The target was a bacterial CSD domain-containing protein: MASGTVKWFNAEKGFGFISHQGNPDLFAHFSAIKSTGFKKLNEGDEVDFDVQQGQNGKGPQATNIVVTKAAPEGSYNSRPQRSNSW

The starting antibody Fv, with its heavy chain (HC) and light chain (LC) each numbered sequentially, was: VH: EVQLVQSGAEVKKPGESLKISCKGSGYTGTALMIGWVRQMPGKGLEWMGDIFHYLGNPTYSEKFKVQVTISADKSISTAYLQWSSLKASDTAMYYCARLYIDTSAKHGWYFDYWGQGTLVTVSS VL: DIVMTQTPLSLSVTPGQPASISCRSSQSLVDSKGNNLLHWYLQKPGQSPQLLIYKASNRFSGVPDRFSGSGSGTDFTLKISRVEAEDVGVYYCSQTLSSLITFGQGTKVEIK

The two are predicted to dock like this:
Amino acid sequence: MASGTVKWFNAEKGFGFISHQGNPDLFAHFSAIKSTGFKKLNEGDEVDFDVQQGQNGKGPQATNIVVTKAAPEGSYNSRPQRSNSW
Amino acid sequence: EVQLVQSGAEVKKPGESLKISCKGSGYTGTALMIGWVRQMPGKGLEWMGDIFHYLGNPTYSEKFKVQVTISADKSISTAYLQWSSLKASDTAMYYCARLYIDTSAKHGWYFDYWGQGTLVTVSS
Amino acid sequence: DIVMTQTPLSLSVTPGQPASISCRSSQSLVDSKGNNLLHWYLQKPGQSPQLLIYKASNRFSGVPDRFSGSGSGTDFTLKISRVEAEDVGVYYCSQTLSSLITFGQGTKVEIK
């Protein structure tokens, strides 16, 4: 179980990326969100998740994603200094 | 290396259906996004839509969303562009291209590799 | 939709001379992180388009350094410092700030 912050999530396309301090950004598909309601994430949400290693040269991704602290409405986070090139 | 190989040229009549394909190879990661671009004879490039991974919804240009269906089969790394009833005005070159995702930007994607194109000719 | 306007639409250049192509967007292409989501493509005669410049100023792998991109916000420029015969074709700008991708109308570059 790891923790991180949602870097961005595109609801129209159903995916986004999670900032994981000291690690490359993790791919997050909407189907990996554990929620009793909406299956979406917002920029700045704090989340817990498991890291699933990729296969066939695919990069790692987040699974079993749970929002632990919702971002304040209308907030915009400072830009992360890292990007994932996978 | 990344390669996108499209199905061959098609000559069709108005009212016929058609499904053309774009098979990808040589790329890694789960962020596989394929876009379709139309080029009418002597005209510029028009984005028709794109699709990301089988579990994501396709995104369509408003112009094309009721005219075509974009789909994918991830088991064979193939994206599709499909018409249920072709019109003469569908005569064009159709390109598929990979949208590379740069996670440093929310919409940080751009077409880095292109297929060879599929010429579709629709005539009576 | 974000409208992309290119000028000129056609350009005839003496070999070895510079060329400059302008692209203007109907709204700013700067995202919340300061990236300019404007990209340049070249379509050579009879070929598929190819990426030249991404995010306004970054040359794609294998693109000669005579190509450079600049600009920010709504105004962008592609420059070729010294046009060669292999540079003929149609140049397109495109934006991805919106999920609804749009292209400029193209600039045809030819050798005179």

All structures and binding outcomes described here were predicted by a model, not measured.

The first step made two changes, HC G29S and HC N57V, and with them the complex was predicted to be more stable. HC S29 only grazed target K58 and G59, much as glycine had, while HC V57 just reached target E12. Elsewhere, HC T30 gained a hydrogen bond to the backbone of target G59, HC F52 settled against target H29, and the HC K106 backbone replaced HC H107 as the partner of target N10. The benefit may have been indirect, and neither change could be credited alone. This design became the reference, the best so far and the base for the next step.

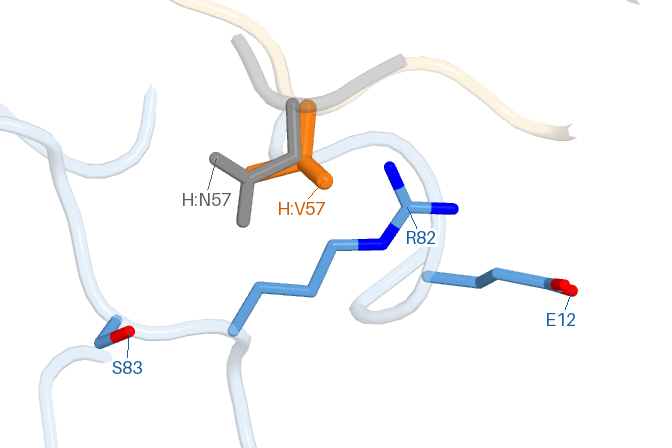
HC N57V beside target E12, R82 and S83, with the old side chain in gray, the new one in orange and target residues in blue. Here and below, any dashes link polar atoms that lie close in one sampled model; the description keeps to bonds found in a majority of the models.

Next came HC K106E with HC W109M, a pair I'd call a predicted loser for binding. HC K106 had rested against target W8, F9 and N10, and HC W109 against target W8, K13 and F15. The altered binder could not be placed reliably, so its contacts were unknown, though removing a broad ring from that aromatic patch was a plausible cost.

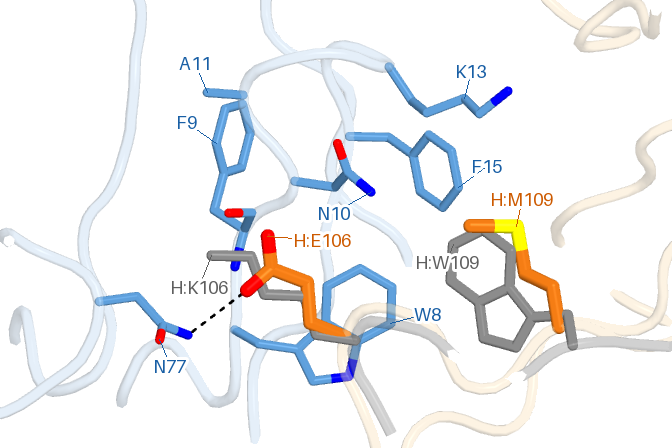
HC K106E and HC W109M with target W8, F9, N10, K13 and F15.

HC S104D, tried alone, underperformed the reference in the prediction. The serine had only brushed target K7 and W8. Aspartate formed a salt bridge with target K7 but also sat near the negatively charged target D25, and in this setting the repulsion may have outweighed the attraction.

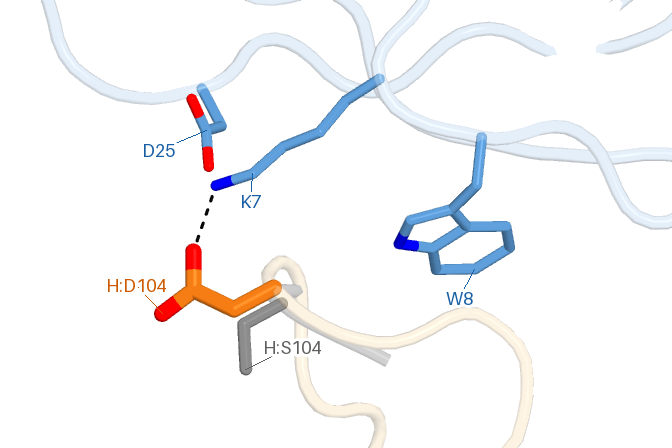
HC S104D with target K7, W8 and D25.

Under HC D102N, predicted affinity went down. Both side chains made only glancing contact with target W8, so the site itself explained little. Farther away, HC H53 gained a hydrogen bond to target K58, but HC T30 lost its bond to target G59 and HC A31 came away from target F27.

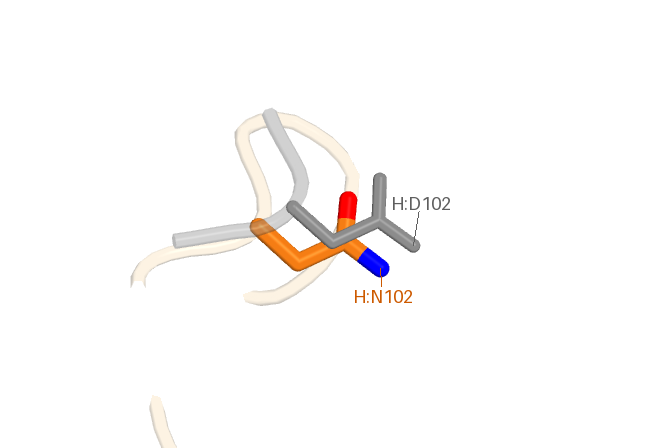
HC D102N, with no target residue close enough to be drawn.

The expected effect on affinity of HC F52L, HC A105V and HC K106E together was beneficial. HC L52 kept the phenylalanine's contacts with target F15 and F27 while giving up target H29, and HC V105, like the alanine, hardly met target W8. HC E106 let go of target F9 but still lay against target W8 and hydrogen-bonded to target N10, which also regained its bond with HC H107. That polar network may have helped, and the result suggested that HC K106E had not been solely responsible for the earlier setback. All three changes entered the reference.

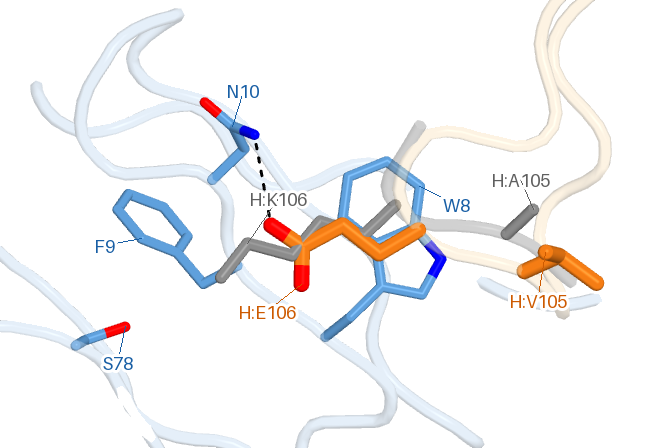
HC K106E and HC A105V with target W8, F9 and N10.

When the binder acquired HC M33I, HC T103K and HC W109F, the modelled complex became less stable. HC I33 lost the methionine's contact with target K13, HC K103 lost the threonine's hydrogen bond to target D25, and the smaller ring of HC F109 met target K13 and F15 but no longer W8. Hydrogen bonds from other binder residues to target N10 and K13 disappeared too, leaving no single culprit.

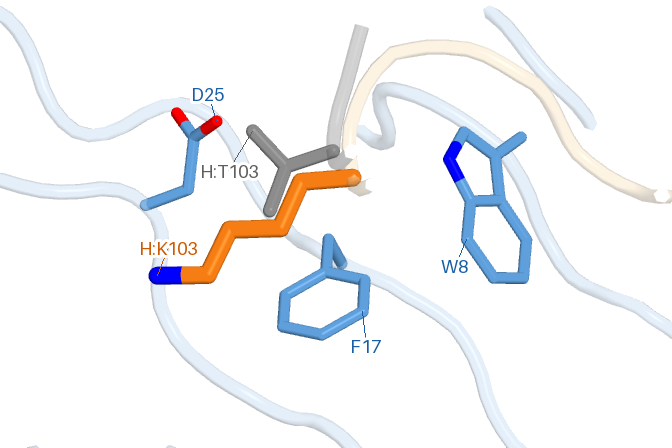
HC T103K with target W8, F17 and D25.

I'd call the next set, HC L55Y, HC S104T and HC E106L, a loser for predicted binding. HC Y55 kept the leucine's contact with target H29, reached target F27 and hydrogen-bonded to target Q61, while HC T104 stayed peripheral. HC L106 still touched target W8 and N10, but its hydrocarbon side chain could not replace the glutamate's hydrogen bond. That loss, along with HC M33 leaving target K13, may have outweighed the gains.

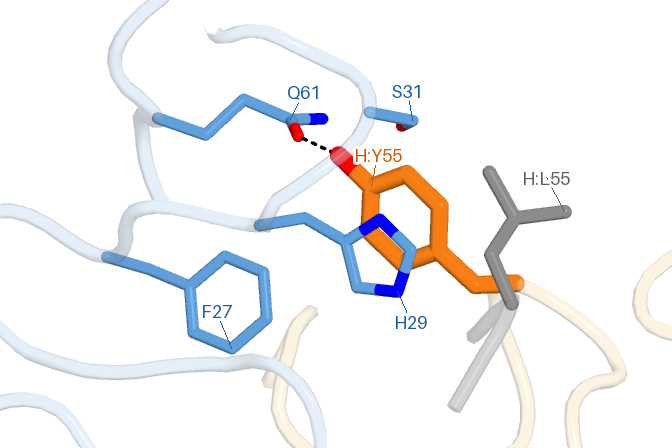
HC L55Y with target F27, H29, S31 and Q61.

The combination of HC I101P, HC S104D and LC S99R fell far below the reference in the prediction. No trustworthy bound structure emerged, so only the old contacts offered clues. HC I101 had nestled among target W8, F15 and F17, and LC S99 had hydrogen-bonded to target E12. Proline has less reach than isoleucine and restricts the backbone, so it may have disrupted the loop's fit to those rings.

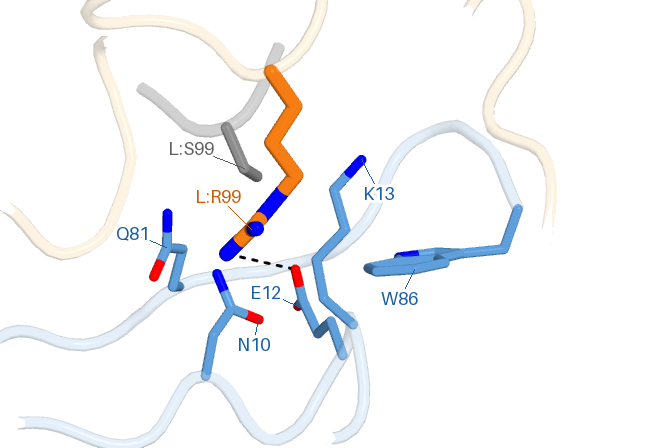
LC S99R with target N10, E12 and K13.

Under HC T103L and HC S104P, computed affinity dropped sharply. HC L103 kept the backbone hydrogen bond to target W8 and the contact with target F17, but had no hydroxyl to offer target D25. HC P104 only skimmed target K7, and nearby HC I101 lost touch with target F17. Both replacements of HC T103 had thus cost the same hydrogen bond, although here the proline may also have distorted the loop.

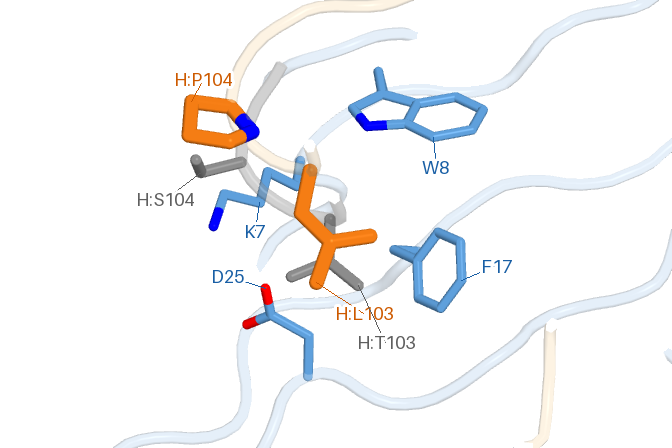
HC T103L and HC S104P with target K7, W8, F17 and D25.

For HC T30L, essentially no effect on affinity was predicted. Leucine stayed against target F27 and exchanged the threonine's hydrogen bond to target G59 for packing against target K58 and Q61. It looked like an even trade, and the reference kept its threonine.

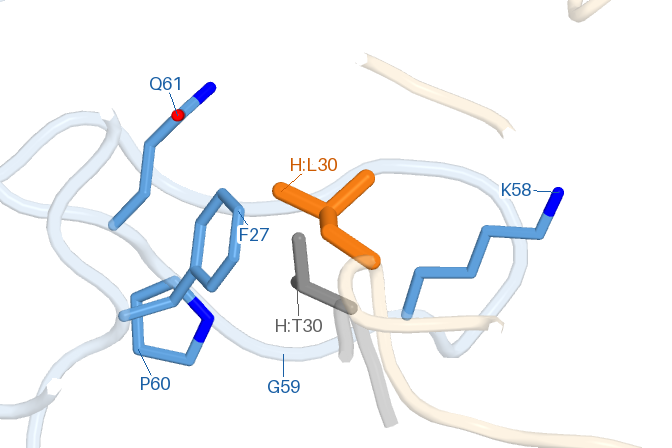
HC T30L with target F27, K58, G59, P60 and Q61.

With HC V57T, HC E106K and LC S99N, the complex was predicted to be about as stable as before. HC T57 came just within reach of target K13, and restoring lysine at HC 106 preserved the packing but lost the hydrogen bond to target N10. LC N99 bonded to both target N10 and E12, where serine had engaged only E12, which perhaps compensated. None of these changes was kept.

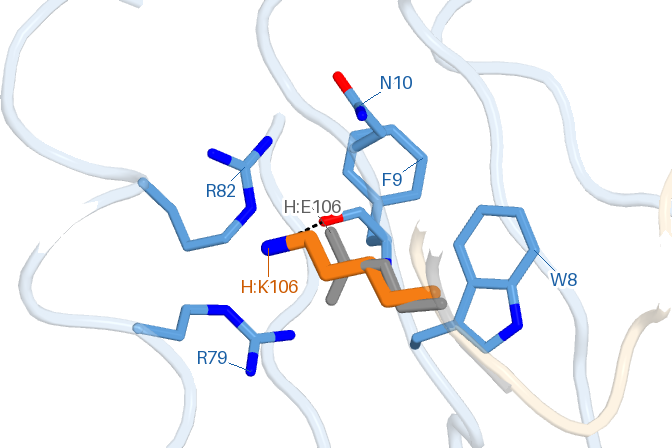
HC E106K with target W8, F9 and N10.

I'd call HC Y54W, HC G56H and HC V57F, taken together, neutral for predicted binding. HC W54 firmed up a faint contact with target K58, and HC F57 reached target K13 and F30 where valine had lacked a steady partner. HC H56, like the glycine, made no lasting contact. Extra ring surface here apparently bought little, and the reference stood.

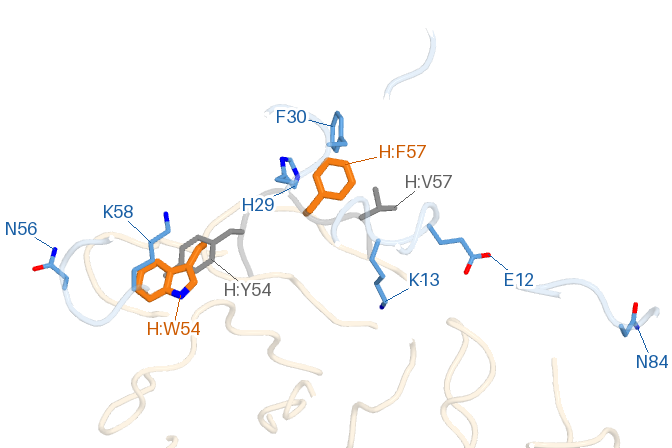
HC Y54W and HC V57F with target K13, H29, F30 and K58.

The pair HC D102I and HC W109K trailed the reference by a wide margin in the prediction. HC 102 remained at the fringe of target W8. At HC 109, however, a ring that had lain against target W8 and K13 gave way to a positive charge close to that same lysine. Lost packing and repulsion were the likely causes, and the hydrogen bonds from HC H107 to target N10 and from LC S99 to target E12 also vanished.

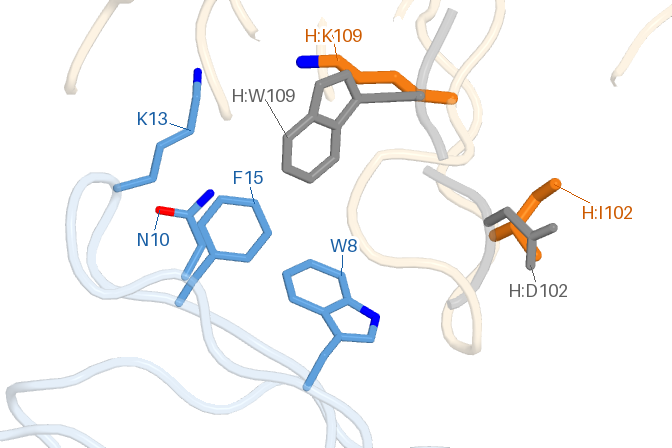
HC W109K and HC D102I with target W8, N10, K13 and F15.

Under LC S99F alone, modelled affinity went down. Phenylalanine leaned on target E12 but could not hydrogen-bond to it as serine had, and HC T59 lost its bond to target K13. A new bond between LC S32 and target N77 apparently did not make up the difference, suggesting that the target's carboxylate was better served by a polar neighbor.

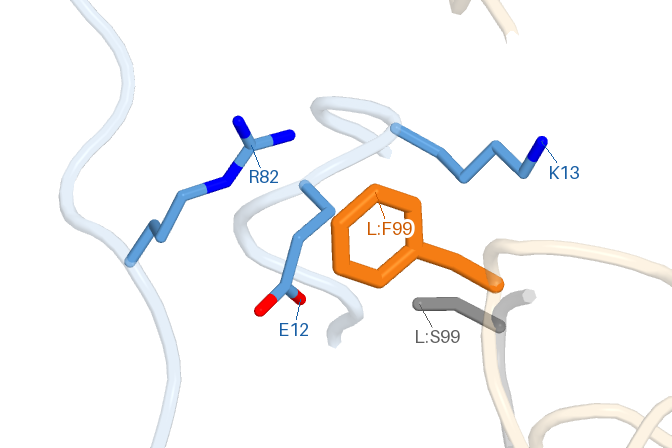
LC S99F with target E12, K13 and R82.

HC S104D was then tried alone again, and its predicted effect on affinity was beneficial. As before, aspartate replaced the serine's faint contacts with a salt bridge to target K7 while sitting near target D25. This time HC Y27 also met target K58, and HC T30 gained contact with target Q61 and a hydrogen bond to the backbone of target P60. The reference had acquired HC F52L, A105V and K106E since the third step, which may have let the binder sit differently; the local contacts alone did not explain the reversal. The change was kept.

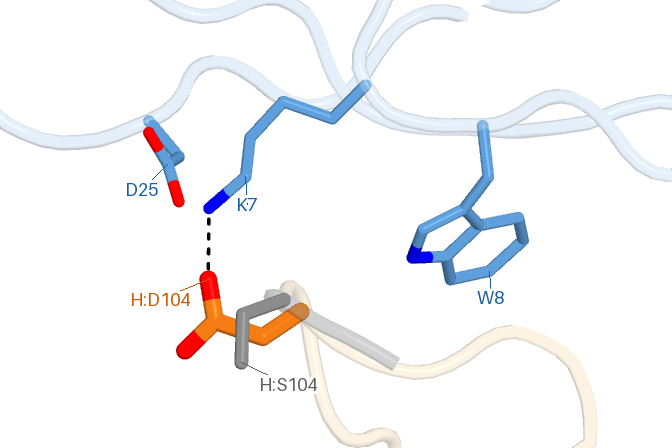
HC S104D beside target K7, W8 and D25.

That made the best design the one carrying HC G29S, F52L, N57V, S104D, A105V and K106E. It was predicted to bind far better than the start, with moderate confidence in its modelled interface. Its sequence was: VH: EVQLVQSGAEVKKPGESLKISCKGSGYTSTALMIGWVRQMPGKGLEWMGDILHYLGVPTYSEKFKVQVTISADKSISTAYLQWSSLKASDTAMYYCARLYIDTDVEHGWYFDYWGQGTLVTVSS VL: DIVMTQTPLSLSVTPGQPASISCRSSQSLVDSKGNNLLHWYLQKPGQSPQLLIYKASNRFSGVPDRFSGSGSGTDFTLKISRVEAEDVGVYYCSQTLSSLITFGQGTKVEIK

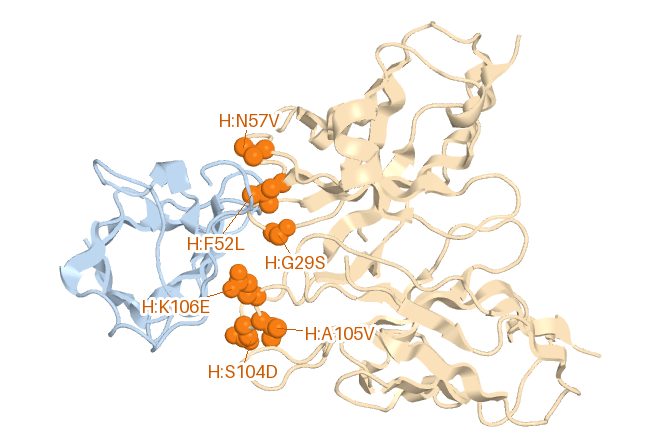
The whole final complex, with the target in pale blue, the binder in pale orange and side chains that differ from the start as orange spheres.

Overall, the predictions favored a binder that covered the target's exposed aromatic rings with hydrophobic side chains: HC I101 against target W8, F15 and F17, HC W109 against target W8 and K13, and HC L52 against target F15 and F27. Around that core they favored matched polar partners, with HC T103 for target D25, HC E106 and H107 for target N10, HC D50 and T59 for target K13, and a small hydrogen-bonding residue at LC 99 for target E12. Aspartate at HC 104, facing target K7, helped only in the later background.

Added bulk at HC 30, 54, 56 and 57 was tolerated without predicted gain. The predictions argued against a large nonpolar ring at LC 99 and against neutralizing HC D102. On evidence from combined changes only, they also argued against replacing HC T103 or W109, putting proline at HC 101 or 104, and bringing a positive charge up to target K13.